# Shaping a nanobody against a CBS domain protein

A threonine on an exposed loop of the target offers a binder two kinds of handle: a backbone open to hydrogen bonding and a small side chain that is part polar, part greasy. Around it lie hydrophobic residues and several acidic ones. The target is a CBS domain-containing protein from Pseudonocardia, and the binder is a nanobody.

Target sequence: MPPMVESATPADPVKKIMAELVATVGYDESLRSVAQELVADEVGAVVVTSTGEPLGLISERDLVTVEATGGDLDTRQAADVMTTDLVTARREDSIESVGRLMLDAGVRHIVIKDGDDMVGLVSMRDVLAVLLEPPVSA

Starting nanobody: EVQLQASGGGLVQAGGSLRLSCAASRSGLTFITMGWYRQAPGKQRELVASIKISGRTNYPDSVKGRFAISRDNAENTVYLQMNSLKPEDTAVYYCNTERAFGEEFWGQGTQVTVSS

Here is the predicted structure of the unmutated complex.
Amino acid sequence: MPPMVESATPADPVKKIMAELVATVGYDESLRSVAQELVADEVGAVVVTSTGEPLGLISERDLVTVEATGGDLDTRQAADVMTTDLVTARREDSIESVGRLMLDAGVRHIVIKDGDDMVGLVSMRDVLAVLLEPPVSA
Amino acid sequence: EVQLQASGGGLVQAGGSLRLSCAASRSGLTFITMGWYRQAPGKQRELVASIKISGRTNYPDSVKGRFAISRDNAENTVYLQMNSLKPEDTAVYYCNTERAFGEEFWGQGTQVTVSS
């Protein structure tokens, strides 16, 4: 869970809580390497890249699906499994709206964009941390 | 803007071969999946072959063993080698590419006609 320097509210822009240093793997890396990266970075998803260009996303849930369907983590590559039709939001979108987008789209991670560039990643856990903060007494 | 230019179609006798190619109009882009679809009159468009940036291919049973897809990532070009052609392969063939974030591009199509 990323540290929160200031209290965020659900109305605040998502850029306030997004992860800017995103864990990545190369498109031709094995799914075992993906699993190792998820564990090493203590994250639920990694961005798949080619020469720095983001191509897609692989989550823990994706790895579970591969295992459940008899896939081999050592022989399958990240590009074979990654989600390419990513659900995205703008850095100025509210945290609450990003959380609703996660629920409506059935995803636990949202890529944050600025124009055409990926600038961050937000997890459902990040949103929950904001929503579960005790309100300040009025 | 990305435009896809397909070529290599034409008329061929049954049992013959054709090689289709499709090149993207811009260099320097990364295409995750490239592929070929076809549509015969009165039928829905169907996948013929696809190839991921990893080199992993996919074919429906109707063409497996007869068609081979390949790609040149440096030239952003996808190829379809079609062997042992049958009259049933007669269709308009479309190339297709996918980039990140679900961005998808289609070519105009090239006619393949297989005479008996």

Every structure and binding outcome here is predicted, and none has been measured. Numbering runs sequentially along each chain and follows no antibody scheme.

That threonine is the target's Thr84. Of the nanobody's three binding loops, CDR3 runs alongside it, CDR1 lies over the target's Glu53 and Leu55, and CDR2 reaches the target's Tyr27 and Asp80. Each step applies script-chosen substitutions to the best design so far and is compared with that design.

## 1. What do Thr30Ile and Ser54Arg do?

The binder's Thr30 hydrogen-bonds to the target's Glu53 and rests on its Leu55, while binder Ser54 hydrogen-bonds to target Asp80. The variant ranks far lower and cannot be placed confidently on the target. Both hydroxyls that served acidic partners are gone, a plausible cause, though either substitution could be responsible.

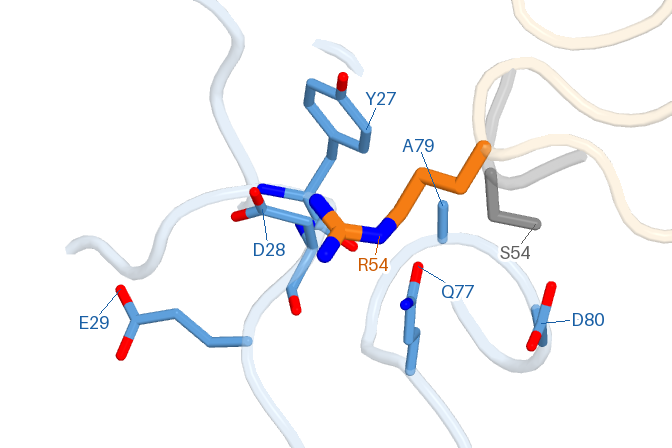
Ser54Arg, laid onto the earlier design's pose near target Tyr27 and Asp80, with the old side chain gray, the new one orange and target residues blue. Throughout, dashed lines are the polar contacts of just the one model drawn; a bond that most other predictions lack is treated as absent in the text.

## 2. How do Ile32Val, Phe101Leu and Gly102Gln fare?

Binder Ile32 touches target Leu55, Met82 and Thr84. Binder Phe101 nestles among target Leu86, Thr88, Val111 and Lys113, and both it and neighboring Gly102 make backbone hydrogen bonds with target Thr84. Computed binding goes down, and no reliable pose emerges. The smaller valine and leucine may cover the hydrophobic surface less well.

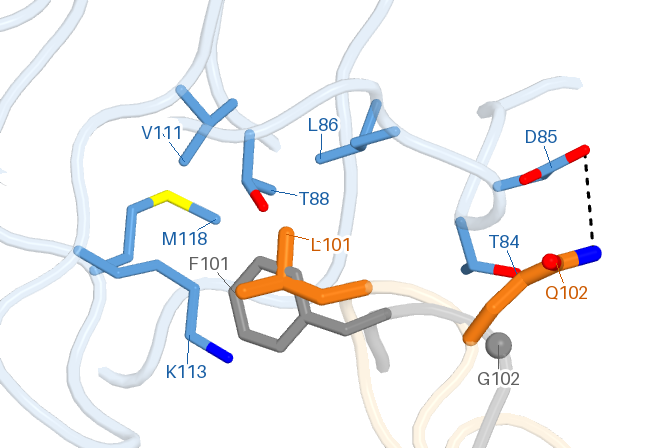
Phe101Leu and Gly102Gln beside target Thr84, Leu86 and Val111.

## 3. What comes of Lys52Leu and Ala100Leu?

Binder Lys52 lies against target Asp80 and hydrogen-bonds to its backbone, and binder Ala100 touches target Leu55. This design is predicted to bind more tightly, so both substitutions carry forward.

The new Leu100 spans target Pro54, Leu55 and Thr84, whereas the new Leu52 only grazes the surface. Added hydrophobic contact at position 100 is the likelier explanation, apparently outweighing the loss of hydrogen bonds from binder Lys52, Glu98 and Gly102.

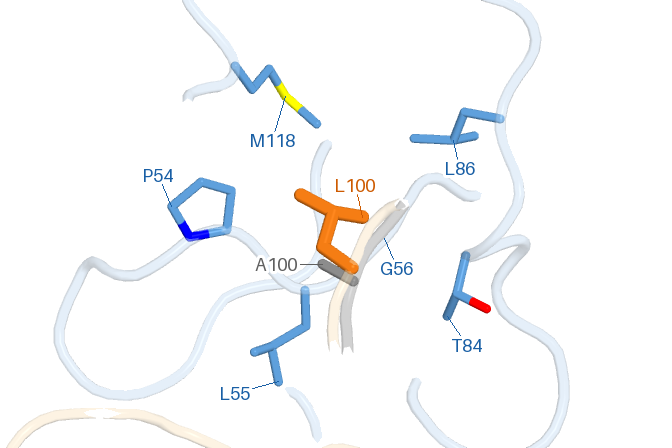
Ala100Leu with target Pro54, Leu55 and Thr84.

## 4. What happens with Thr30His and Ser54Trp?

The binder's Thr30 and Ser54 still hydrogen-bond to target Glu53 and Asp80, respectively. With rings in their place, the nanobody is far less likely to bind, by the model. There is no trustworthy pose to inspect, but bulky side chains may not fit where small hydroxyls approach the target closely.

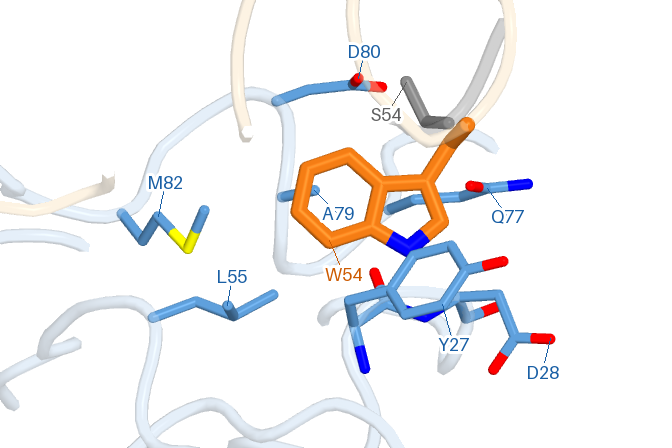
Ser54Trp, overlaid on the earlier pose near target Tyr27, Gln77 and Asp80.

## 5. Where do Leu29Pro and Leu100Tyr lead?

Binder Leu29 only brushes target Glu53, while binder Leu100 sits on target Pro54, Leu55 and Thr84. The result is far inferior by the score, with no dependable pose. Tyrosine may be too large for leucine's spot, or proline may distort CDR1.

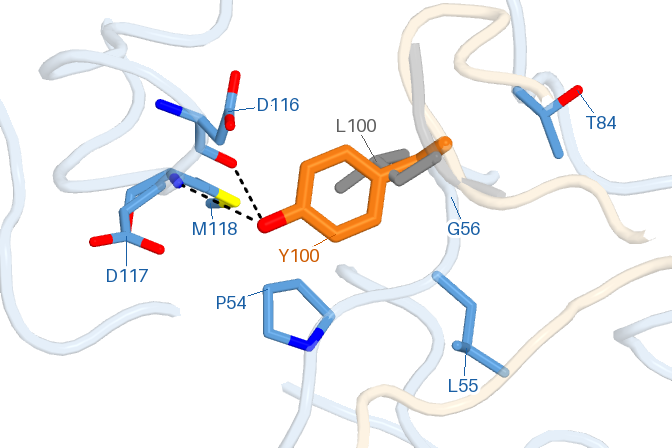
Leu100Tyr near target Pro54, Leu55 and Met118.

## 6. What follows from Leu52Tyr, Arg56Asn and Gly102Leu?

Binder Leu52 skims target Ala79 and Asp80, and binder Gly102 skims target Thr84 and Asp85. Binder Arg56 forms a salt bridge with target Asp80 but sits near the target's positive Arg76. The variant ranks lower.

The new Tyr52 hydrogen-bonds to the backbone of target Ala79, while the other two newcomers make little contact. Despite some gains elsewhere, binder Phe101 loses its backbone bond to target Thr84 and binder Ile32 leaves target Met82. Contacts at the edge may have come at the center's expense.

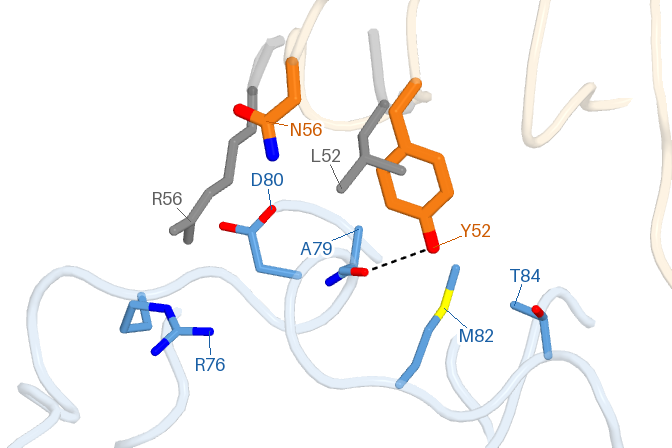
Leu52Tyr and Arg56Asn with target Arg76, Ala79 and Asp80.

## 7. How does the design respond to Arg99Lys and Phe101Lys?

Binder Arg99 makes a salt bridge with target Glu53, and binder Phe101 covers the patch around target Leu86, Val111 and Met118. Computed binding goes down sharply, leaving the pose uncertain. Position 99 keeps its charge, so suspicion falls on position 101, where lysine would bring a positive charge onto greasy surface beside target Lys113.

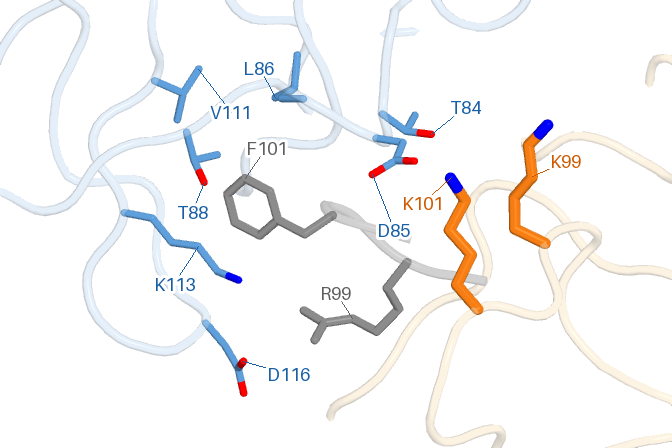
Phe101Lys and Arg99Lys, laid onto the earlier pose with target Leu86, Val111 and Lys113.

## 8. What about Ile32Ala, Ser54Arg and Leu100Ile?

The binder's Ile32 and Leu100 both lean on target Leu55 and Thr84, and binder Ser54 bonds to target Asp80. The trio is predicted to bind much more weakly, and no convincing complex forms. Lost packing from alanine, crowding from arginine and isoleucine's different branching could each contribute.

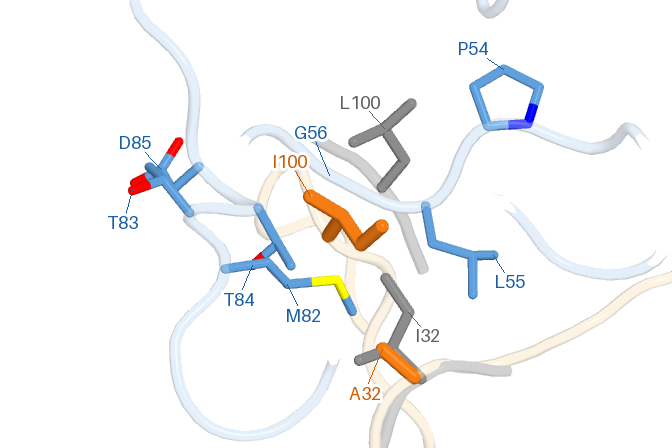
Leu100Ile and Ile32Ala, overlaid on the earlier pose by target Leu55, Met82 and Thr84.

## 9. What is the effect of Leu29Ala and Phe101Ser?

Binder Leu29 hardly reaches target Glu53, whereas binder Phe101 lies across target Leu86, Thr88, Val111, Lys113 and Met118. This version ranks far lower and has no credible pose. Serine would leave most of that patch uncovered, which seems the likelier cause.

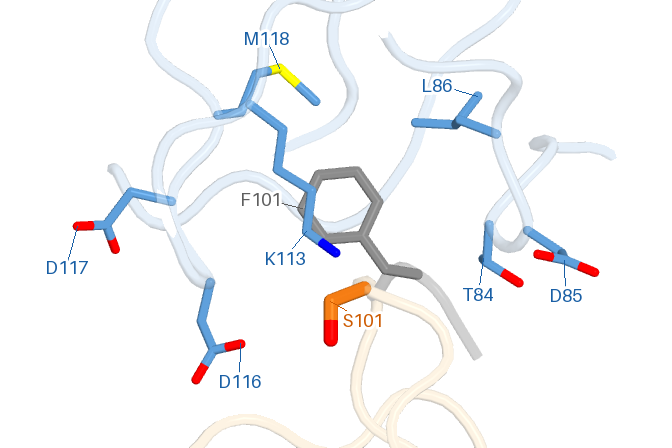
Phe101Ser, placed on the earlier pose near target Leu86, Lys113 and Met118.

## 10. How do Leu29Phe and Arg99Tyr compare?

Both old residues face the target's Glu53, the leucine glancingly and the arginine through a salt bridge. By the model, the variant is less likely to bind. The new Tyr99 hydrogen-bonds to that glutamate and the new Phe29 stays marginal. The pose also shifts, taking binder Leu100 off target Thr84. A neutral hydroxyl is probably a poorer partner for this acid than arginine.

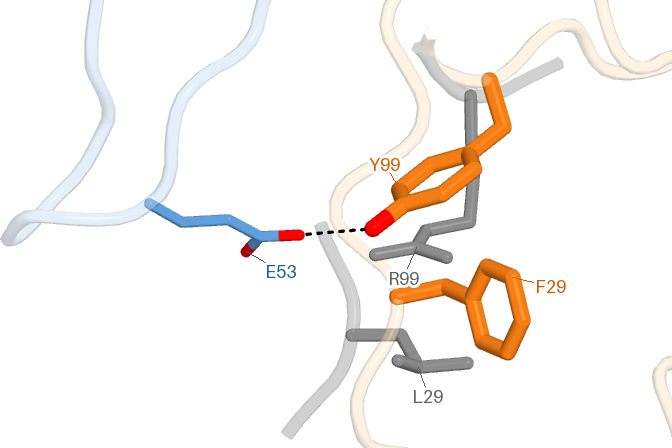
Arg99Tyr and Leu29Phe with target Glu53.

## 11. What do Ser54Thr and Phe101Trp bring?

Binder Ser54 bonds to target Asp80, and binder Phe101 occupies the patch around target Val111. Computed binding stays about level, and neither substitution is kept.

The new Trp101 retains the ring's contacts and the backbone bond to target Thr84, adding a hydrogen bond to the backbone of target Asp116. The new Thr54 trades serine's hydrogen bond for contact with target Tyr27, Asp28 and Gln77. The patch appears to accept another aromatic, although a gain and a loss could be canceling.

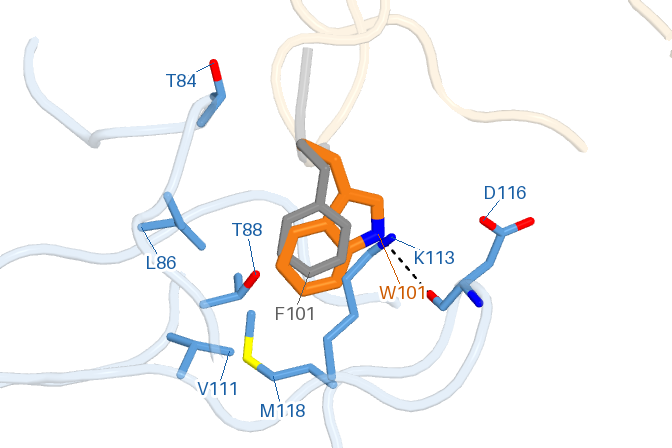
Phe101Trp among target Leu86, Val111, Lys113 and Asp116.

## 12. What results from Ile32Thr, Gly102Asn and Glu103Leu?

Binder Ile32 contacts target Leu55, Met82 and Thr84, binder Gly102 scarcely meets target Thr84 and Asp85, and binder Glu103 sits near the similarly negative target Asp116. The combination is superior by the score and becomes the best design so far.

The new Thr32 keeps isoleucine's contacts. The new Asn102 hydrogen-bonds to target Thr84 and touches target Asp85, while the new Leu103 rests on target Asp116. Relief of charge repulsion and the added hydrogen bond may both help.

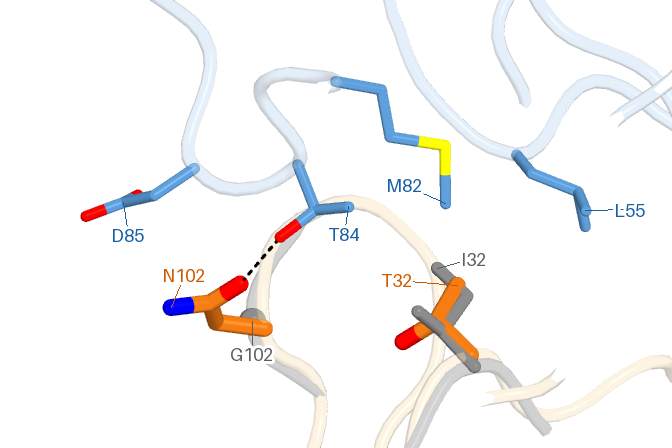
Ile32Thr and Gly102Asn with target Leu55, Met82, Thr84 and Asp85.

## 13. How do Gly28Tyr and Leu100Val turn out?

Binder Gly28 just brushes target Glu53, and binder Leu100 now lies on target Pro54, Leu55 and Met118. Much weaker binding is predicted, with no settled pose. Valine may be too short to span that surface, or CDR1 may need glycine's flexibility.

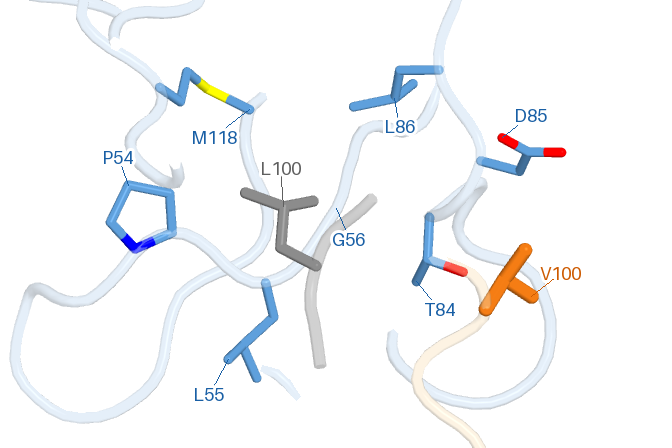
Leu100Val, laid onto the earlier pose beside target Pro54, Leu55 and Met118.

## 14. What happens with Leu29Arg and Arg56Leu?

Binder Leu29 makes only slight contact with target Glu53, while binder Arg56 pairs with target Asp80 close to target Arg76. Computed binding goes up, and both substitutions are kept.

The new Arg29 forms a salt bridge with target Asp117, and the new Leu56 hardly meets the target. In effect, a positive charge moves from a spot with mixed charges to one with an acidic partner, and either half of that move could explain the gain.

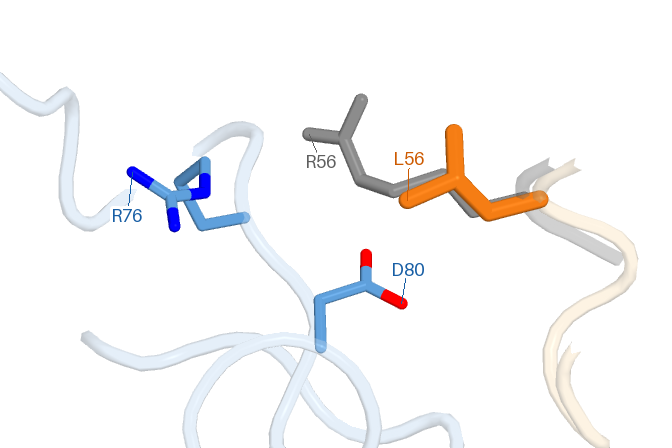
Arg56Leu beside target Arg76 and Asp80.

## 15. Where do Leu56Arg, Asn58Asp and Leu100Pro lead?

Binder Leu56 grazes target Asp80, binder Asn58 has no lasting contact, and binder Leu100 covers target Pro54, Leu55 and Met118. The variant ranks far lower.

The restored Arg56 regains both its salt bridge and its like-charged neighbor, and the new Asp58 stays out of steady contact. Proline reaches only target Leu55, and nearby CDR3 hydrogen bonds are lost or rearranged. Reduced packing and a stiffened loop are plausible culprits.

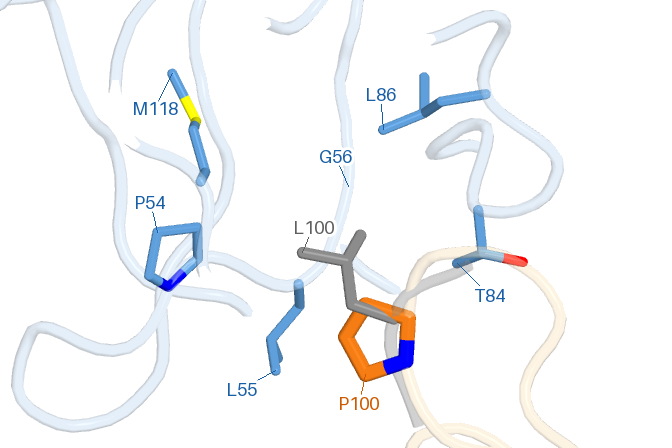
Leu100Pro with target Pro54, Leu55 and Met118.

## 16. What do Leu52Tyr and Phe101Val do?

Binder Leu52 sits at the fringe of target Ala79 and Asp80, while binder Phe101 spreads over the patch around target Leu86 and Val111. By the score the pair is far inferior, and its placement is unresolved. Valine probably cannot replace the ring's broad surface, though the same tyrosine was also part of the decline in step 6.

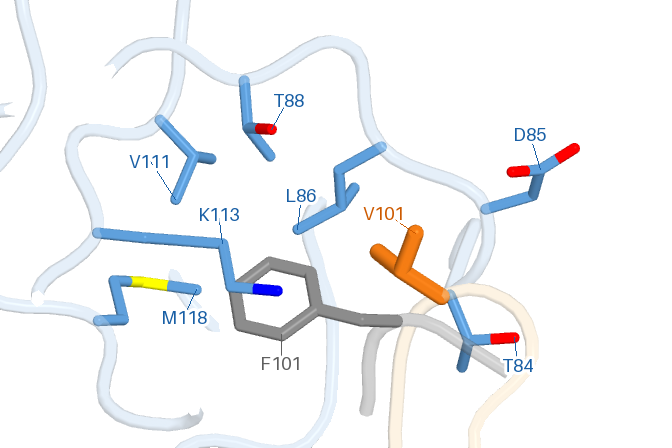
Phe101Val near target Leu86, Thr88 and Val111.

## 17. How do Ile53Leu and Leu56Ile fare?

Binder Ile53 leans on target Tyr27, and binder Leu56 lightly touches target Asp80. Swapping the isomers makes binding less likely, by the model. The new Leu53 keeps target Tyr27 and adds target Ala79, and the new Ile56 remains peripheral. Binder Thr32 loses target Leu55 as binder Thr30 gains target Ser50. These mixed changes do not clearly explain the drop.

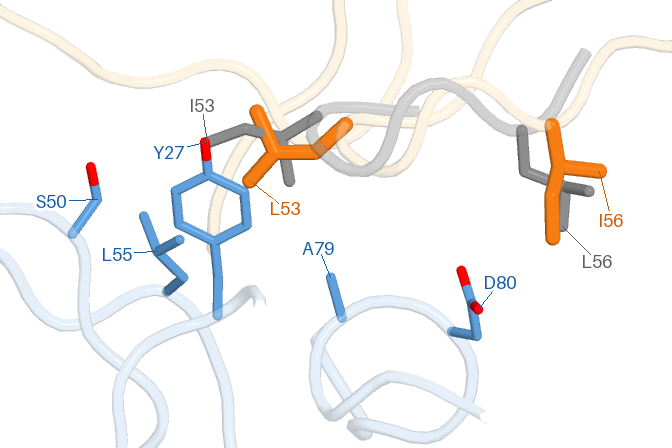
Ile53Leu and Leu56Ile with target Tyr27, Ala79 and Asp80.

## 18. What comes of Ile53Asp, Phe101Leu and Leu103Ile?

The three old residues rest, in order, on the target's Tyr27, the patch around its Val111, and its Asp116. Computed binding goes down steeply, and no reliable pose is found. Losing the aromatic ring is a likely cause, as is bringing aspartate toward a surface that is already acidic.

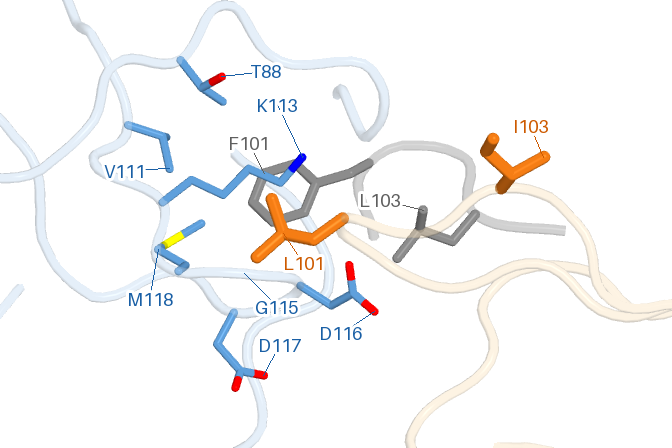
Phe101Leu and Leu103Ile, overlaid on the earlier pose near target Val111, Lys113 and Asp116.

## What this target wants from a binder

The overall best design comes from step 14 and carries Leu29Arg, Ile32Thr, Lys52Leu, Arg56Leu, Ala100Leu, Gly102Asn and Glu103Leu. It ranks far higher than the start, and its predicted interface is moderately confident.

Final nanobody: EVQLQASGGGLVQAGGSLRLSCAASRSGRTFTTMGWYRQAPGKQRELVASILISGLTNYPDSVKGRFAISRDNAENTVYLQMNSLKPEDTAVYYCNTERLFNLEFWGQGTQVTVSS

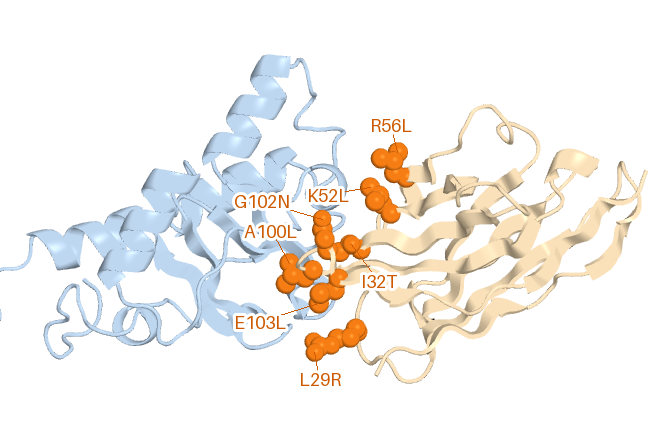
The whole final complex, with the target pale blue, the binder pale orange and side chains that differ from the start as orange spheres.

The predictions favor a hydrophobic core in CDR3. Binder position 101 does best with an aromatic ring over target Leu86, Thr88, Val111 and Lys113, its backbone bonded to target Thr84. Phenylalanine serves, and tryptophan appears tolerated. Binder position 100 favors leucine against target Pro54, Leu55 and Met118.

Around that core, the favored side chains complement an acidic rim. Binder Arg29 and Arg99 pair with target Asp117 and Glu53, and the small hydroxyls of binder Thr30 and Ser54 meet target Glu53 and Asp80. Binder Thr32 and Asn102 both contact target Thr84, and binder Ile53 rests on target Tyr27.

The predictions argue against small, aliphatic or charged residues at binder position 101, against tyrosine, proline or beta-branched residues at 100, and against bulk at 30 and 54. They also lean away from like charges beside target Asp116 and Arg76. Because every step changes several residues together, each of these preferences is an inference from the overall pattern.